# Fitting a nanobody to a bacterial T9SS sorting domain

How does a binder cover exposed hydrophobic side chains while accommodating the charged groups beside them? That is the problem at this site on a bacterial T9SS type A sorting domain-containing protein, where leucine, valine and phenylalanine lie among lysine and arginine. All structures and binding outcomes here are computed predictions, and none comes from an assay.

Target sequence: MVDAARPNPFATRTSIRLTLDAAAAVDVGVYDLAGRRLATLHAGPLAIGVHTFDWDGRPDDGGAVRSGVYFVRAGVVGHPATTQKLVMVRGD

Starting nanobody: EVQLVESGGGLVQAGGSLRLSCAASGSTVSTNDMGWYRQAPGKQRVVVASILNDGLIFYSNSVKGRFTISRDNAKNTVYLQMNSLKPEDTAVYYCWLLDTRYRPYWGQGTQVTVSS

Here is the predicted structure of the unmutated complex.
């Protein structure tokens, strides 16, 4: 359902692909290792098909971009959540 | 049952060094991502250093060049060598392990206090 992010590891931005076999209400969020939700990539209904979401490592609250391990979690109503690991490595 | 036990914290003068150890049981350090977070008083727990199962190592900007993460697979232990310590490094340091199902486990923490 959620494909591996590309690129991953990433330095600036990555793309996450979600494939739906039916229309559904979807929540796509990014979390850190401590369980803190850092970003909402999507919330609401999506049609059947392939959906792409970008993330540049910036938390929604405007905090610092940091190297680290993160997780993108897609919650699809009526289905178990799916999770992919993101690895951000700032080159500078 | 995964358990992580940190040790090596203490009180040290600025400019000094400490080595933290994280001994793991119930899981192996070589097959899992591991690392260190720290929590200063009144602040959130934040990343310090990570060593991933594929060997990738990265650090927060505030510790690069001063801290080194390593692991000893024979002892099932991860280390954090902390050099050139500063008062702003004062925190409780937590070891973490991420299993293959992305479930994090945390140690109890070890206090590091750096006096000026």
């Amino acid at each position: 359902m959620v494909d591996a992010a590309r690129p991953n590891p990433f330095a600036t931005r990555t793309s996450i692909r979600l494939t739906l076999d039916a229309a559904a209400a979807v929540d796509v969020g990014v979390y850190d290792l401590a369980g803190r939700r850092l970003a909402t990539l999507h919330a609401g209904p999506l049609a059947i098909g392939v959906h792409t979401f970008d993330w540049d490592g910036r938390p929604d609250d405007g905090g610092a971009v940091r190297s680290g391990v993160y997780f993108v979690r897609a919650g699809v109503v009526g289905h178990p959540a799916t999770t992919q690991k993101l690895v951000m490595v700032r080159g500078d | 049952e995964v358990q992580l036990v940190e040790s090596g914290g203490g009180l040290v003068q600025a400019g000094g060094s400490l080595r933290l150890s994280c001994a793991a049981s119930g899981s192996t350090v070589s097959t899992n991502d591991m690392g260190w977070y720290r929590q200063a008083p009144g602040k959130q727990r934040v990343v310090v250093a990570s060593i991933l199962n594929d060997g990738l190592i990265f650090y927060s900007n505030s510790v690069k060049g001063r801290f080194t993460i390593s692991r000893d697979n024979a002892k099932n232990t991860v280390y954090l060598q902390m050099n050139s310590l500063k008062p702003e490094d004062t925190a409780v340091y937590y070891c973490w392990l991420l299993d293959t199902r992305y479930r994090p486990y945390w140690g109890q923490g070890t206090q590091v206090t750096v006096s000026s």

Residues are numbered sequentially along each chain, without an antibody numbering scheme. Each trial modifies the baseline, meaning the best design so far, and is compared with it.

## The CDR loops and the target's strands

Problem 1: The binder's Tyr102, in CDR3, lies against target Phe71, Thr83, Gln84 and Lys85. What does Y102R do?

Solution: It is predicted to impair binding severely, leaving no reliable pose, and is dropped. A positive charge beside target Lys85 may be unfavorable.

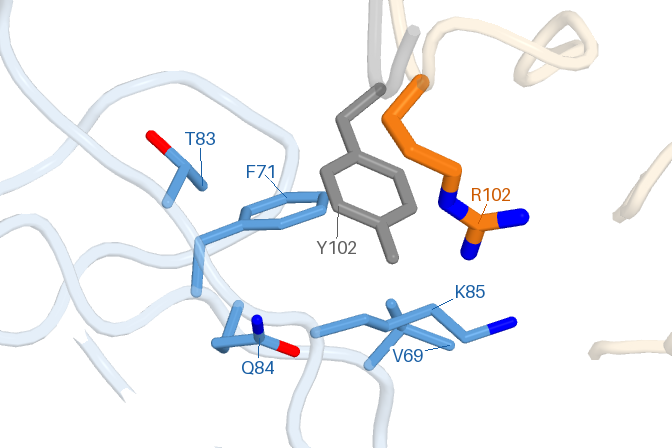
Y102R is overlaid on the baseline pose, with the old side chain gray, the new one orange, and target residues including Phe71 and Lys85 blue. These views use one predicted model apiece and draw its polar contacts as dashes; the discussion ignores those that don't recur across predictions.

Problem 2: The binder's Asp33, in CDR1, forms a salt bridge with target Lys85, which Tyr102 also touches. How do D33N and Y102L fare together?

Solution: The pair is predicted to impair binding greatly and is discarded. No dependable complex emerges. Neutralizing the aspartate is a plausible cause, but the two changes are not separated here.

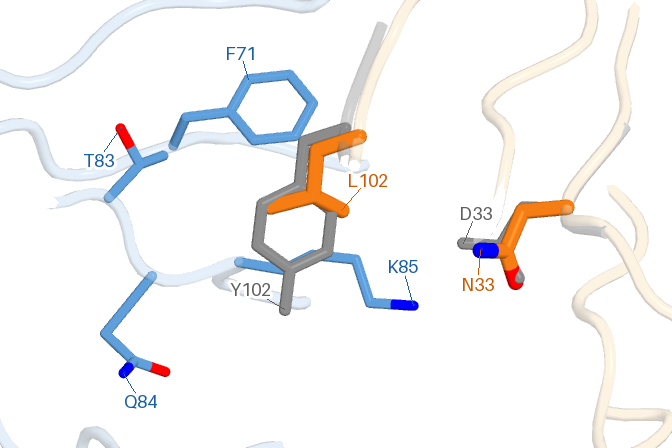
D33N and Y102L are overlaid on the baseline pose near target Phe71 and Lys85.

Problem 3: The binder's Leu52, in CDR2, rests on target Val87. What if L52F accompanies D33S at the salt bridge?

Solution: Binding is predicted to be much impaired, with no clear pose, so the baseline stays. Lost charge pairing, added bulk or both could be responsible.

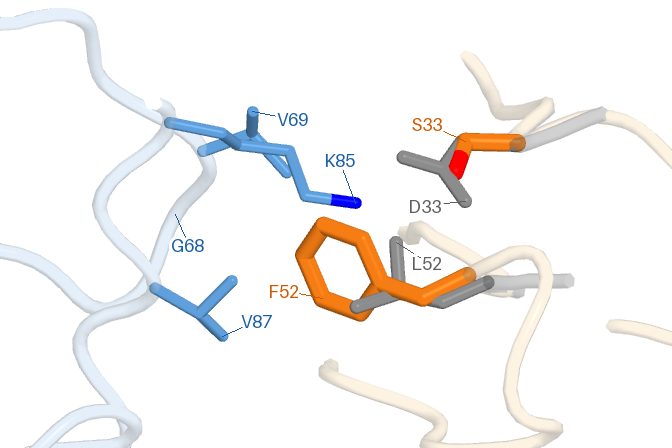
L52F and D33S are overlaid on the baseline pose near target Lys85 and Val87.

Problem 4: The binder's Phe58, in CDR2, covers target Ser67, Gly68, Val87 and Val89, while its Leu98, in CDR3, meets target Phe71. What follows from F58Y with L98I?

Solution: Though conservative, these changes are predicted to impair binding sharply, and neither is kept. The pose is uncertain; the added hydroxyl or the shifted branching might disturb packing.

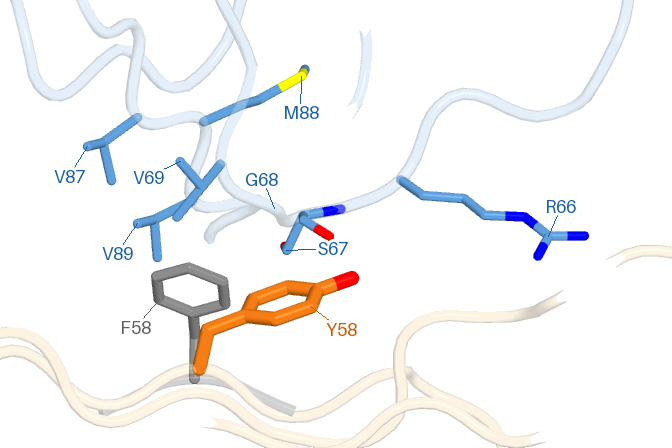
F58Y is overlaid on the baseline pose near target Gly68, Val87 and Val89.

Problem 5: The binder's Asp33 and Tyr102 both contact target Lys85. What happens with D33G and Y102R?

Solution: This pair is predicted to impair binding severely, gives no settled pose and is dropped. Removing a negative charge while adding a positive one probably suits the lysine poorly.

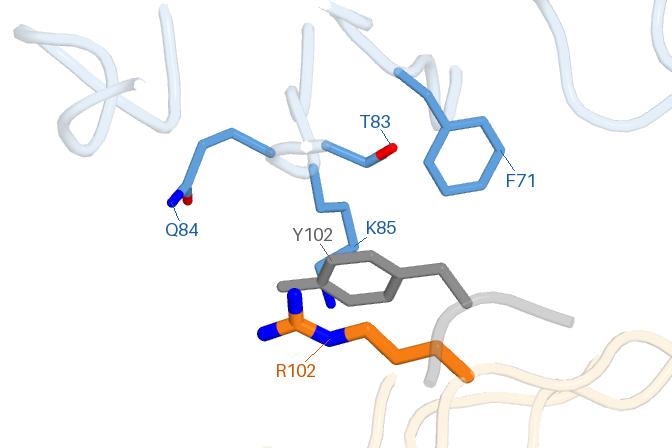
Y102R is overlaid on the baseline pose near target Phe71, Thr83 and Lys85.

Problem 6: What does F58Y do alone, where the binder's ring meets target Gly68, Val87 and Val89?

Solution: One added hydroxyl is predicted to impair binding greatly, so Phe58 stays. No reliable pose remains, perhaps because the site resists extra length or polarity. This change could suffice to explain trial 4, leaving the effect of L98I unknown.

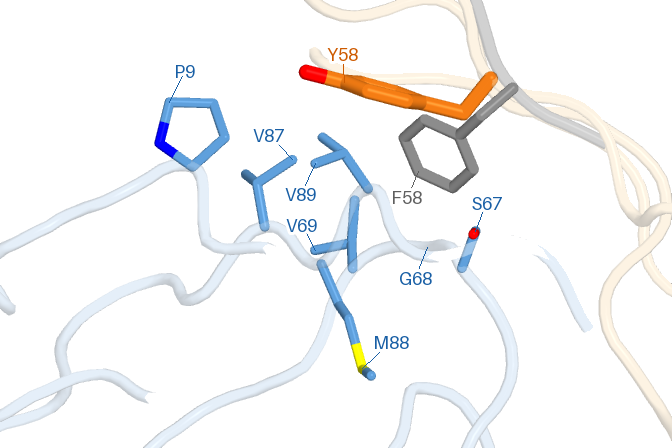
F58Y is shown with target Ser67, Gly68, Val87 and Val89.

Problem 7: The binder's Trp96, in CDR3, leans on target Leu33. How does W96M fare with F58D, which faces the target's valines?

Solution: Predicted binding is heavily impaired and the pose unresolved, so both are discarded. Burying a carboxylate against valines is likely costly, though the methionine may contribute.

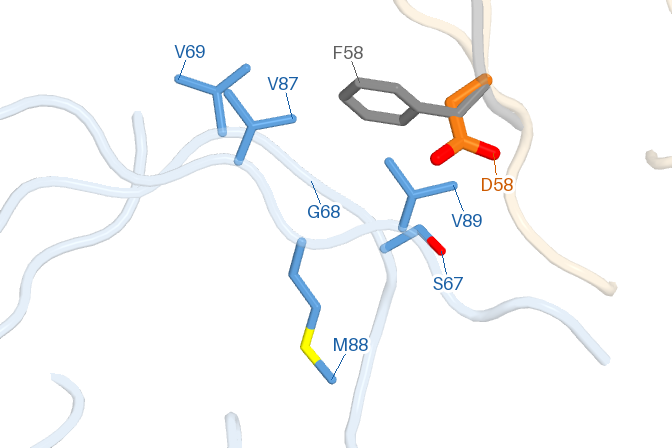
F58D is overlaid on the baseline pose near target Gly68, Val87 and Val89.

Problem 8: What about F58S, which puts a small, uncharged binder residue opposite target Val87 and Val89?

Solution: It too is predicted to impair binding severely and is dropped. The complex is poorly defined, and serine presumably offers too little nonpolar surface.

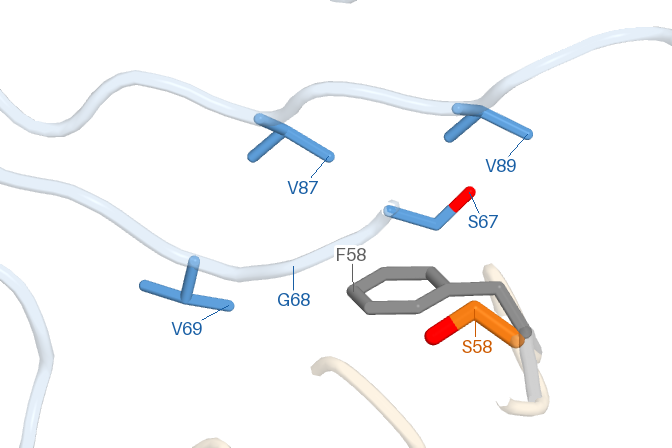
F58S is overlaid on the baseline pose near target Ser67, Val87 and Val89.

Problem 9: The binder's Leu56, in CDR2, grazes target Pro9, Val87 and Val89, and its Leu98 contacts target Phe71. What do L56Y and L98F do?

Solution: Together they are predicted to impair binding greatly, with no trustworthy pose. Either ring might crowd the interface. The starting design remains the baseline.

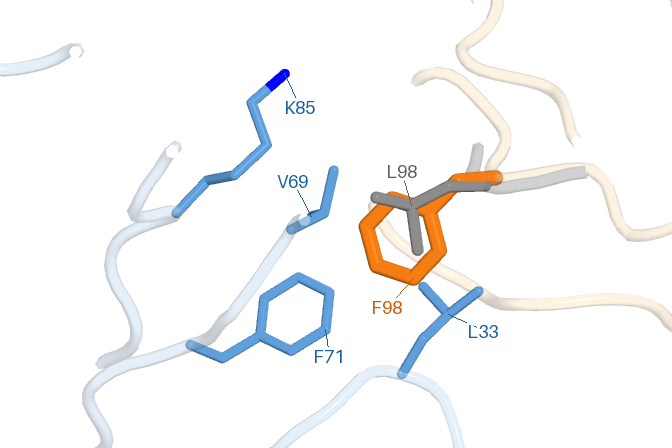
L98F is overlaid on the baseline pose near target Leu33, Val69 and Phe71.

## Around the target's Leu33 and Gly68

Problem 10: The binder's Pro104, in CDR3, only brushes target Leu33. What is the effect of P104T?

Solution: It is predicted to improve binding and enters the baseline. Thr104 lightly touches target Leu33 and Phe71. Such slight contacts hardly explain the gain; relaxing proline's backbone constraint may help.

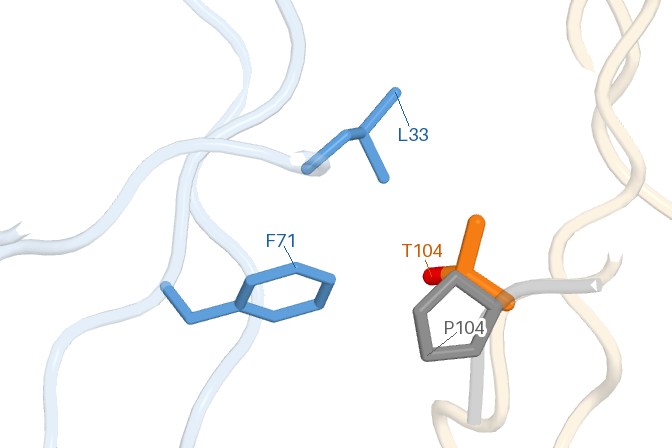
P104T is shown with target Leu33 and Phe71.

Problem 11: The binder's Trp96 sits against target Leu33. How does the smaller ring of W96F fare?

Solution: The change is predicted to impair binding strongly and is not adopted. Phe96 still meets target Leu33, and binder Leu52 gains contact with target Val69, so the contacts do not explain the loss.

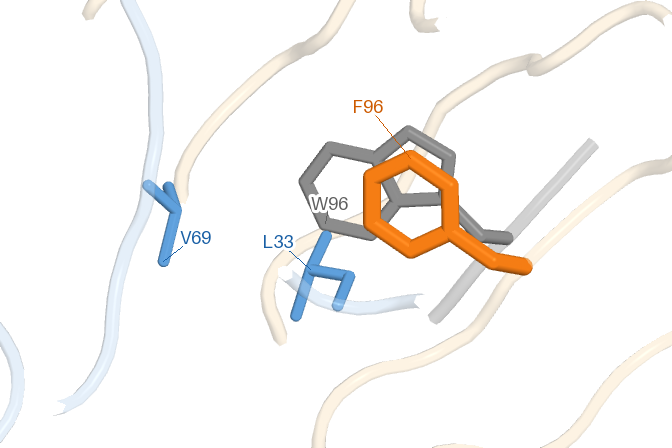
W96F is shown with target Leu33 and Val69.

Problem 12: What if W96F, at target Leu33, comes with F58L, replacing the binder's ring over target Ser67, Gly68, Val87 and Val89?

Solution: The combination is predicted to improve binding, and both changes are carried forward. Leu58 keeps those contacts except Val87, and Phe96 stays on target Leu33. Binder Tyr37 gains a hydrogen bond to the Leu33 backbone, while binder Val46 and Leu52 reach target Arg66 and Val69, respectively.

Comparison with trial 11 shows that F58L helps when Phe96 is present, although it is untested with Trp96. A smaller side chain that remains hydrophobic may let the nanobody settle differently.

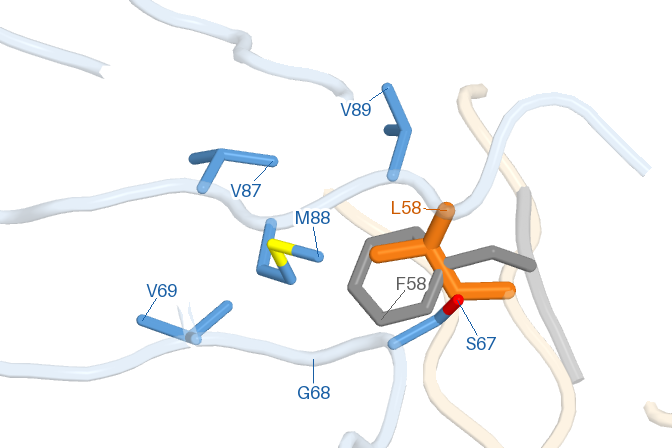
F58L is shown with target Ser67, Gly68, Val87 and Val89.

Problem 13: The binder's Phe96 now covers target Leu33. What does F96T do?

Solution: It is predicted to impair binding, so Phe96 stays. Thr96 makes no stable target contact, and binder Tyr37 loses its hydrogen bond. Threonine is probably too short to support this patch.

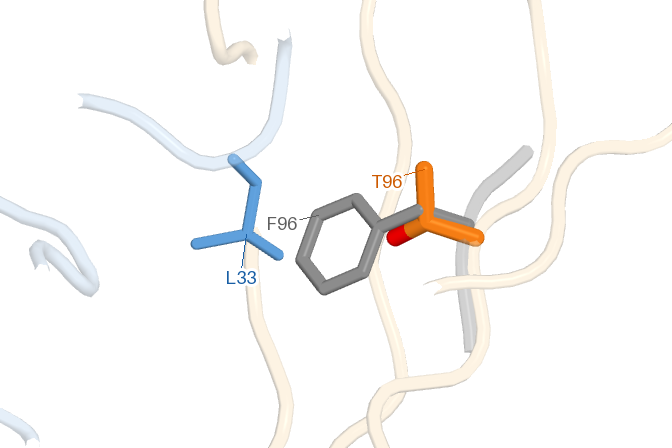
F96T is shown with target Leu33.

## The target's Ser67 region and Phe71 face

Problem 14: The binder's Tyr59, in CDR2, skims target Ser67, while its Tyr102 spans target Phe71, Thr83, Gln84 and Lys85. How do Y59G and Y102L fare?

Solution: They are predicted to improve binding, and both join the baseline. Gly59 forms a backbone hydrogen bond to target Ser67, and Leu102 keeps the tyrosine's contacts except Gln84. The new bond may help, but neither change can be credited alone. Leucine's acceptance here points toward D33N as the trouble in trial 2, although the baselines differ.

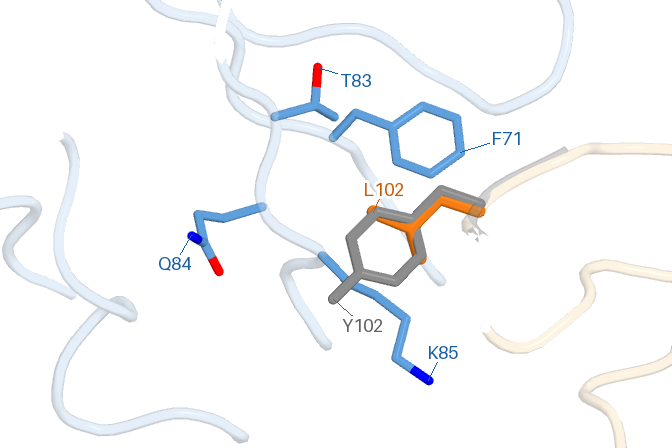
Y102L is shown with target Phe71, Thr83, Gln84 and Lys85.

Problem 15: The binder's Gly59 bonds to target Ser67, and its Thr104 now rests against target Leu33. What comes of G59N with T104V?

Solution: Binding is predicted to be essentially unchanged, and the baseline stands. Asn59 keeps the backbone hydrogen bond, which evidently does not require glycine. Val104 contacts target Leu33 and Phe71, without a net gain for the pair.

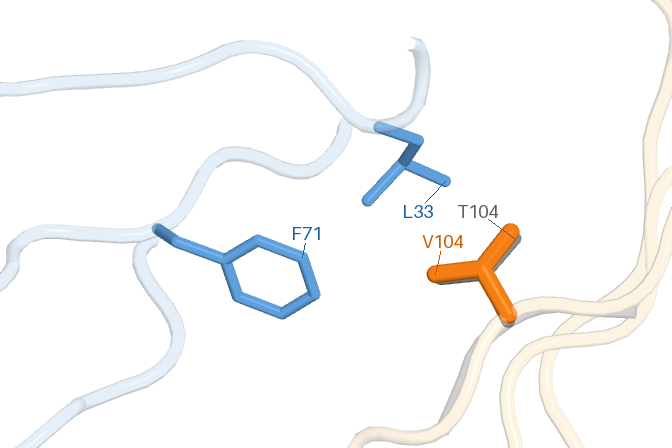
T104V is shown with target Leu33 and Phe71.

Problem 16: The binder's Ser50, in CDR2, just reaches target Gly68, and its Leu98 adjoins target Phe71. What do S50L and L98H do?

Solution: They are predicted to impair binding severely, leave no reliable pose and are dropped. Crowding near Gly68 or polarity against Phe71 could be the cause.

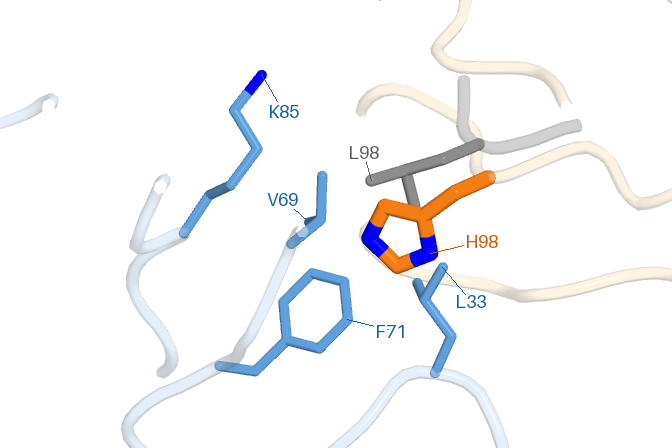
L98H is overlaid on the baseline pose near target Leu33, Val69 and Phe71.

## The whole interface

The best design comes from trial 14 and carries F58L, Y59G, W96F, Y102L and P104T. It is predicted to bind far better than the starting nanobody, with a confidently modelled interface.

Final sequence: EVQLVESGGGLVQAGGSLRLSCAASGSTVSTNDMGWYRQAPGKQRVVVASILNDGLILGSNSVKGRFTISRDNAKNTVYLQMNSLKPEDTAVYYCFLLDTRLRTYWGQGTQVTVSS

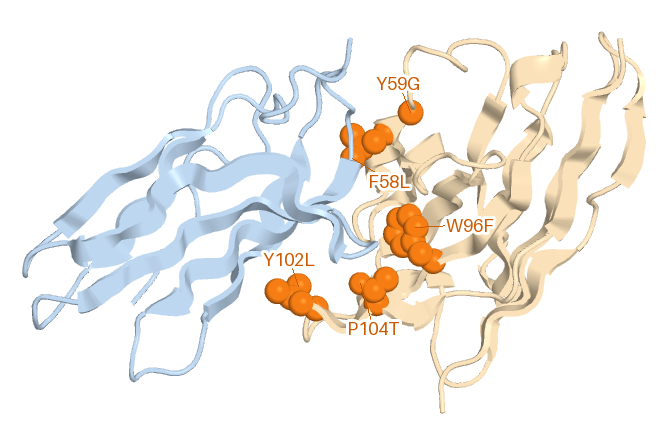
The final complex shows the target in pale blue and the binder in pale orange, with changed side chains as orange spheres.

The predictions favor hydrophobic cover over three target patches. Binder Tyr37, Phe96, Thr104 and Trp106 surround target Leu33. Binder Leu98 and Leu102 meet target Phe71, while binder Leu52 and Leu58 cover target Val87 and Val89.

Polar contacts complete the modelled interface. Binder Asp33 pairs with target Lys85, binder Gln44 bonds to target Arg36, and the binder's backbone at 59 bonds to target Ser67. Framework residues Tyr37 and Asn61 add hydrogen bonds to the target's backbone.

The favored binder combines leucine at 58 with phenylalanine at 96, and avoids polar groups at 58, threonine at 96 and arginine at 102. The predictions also favor keeping the negative charge at 33 and leucine at 98, though less certainly, since each is only ever changed alongside another position.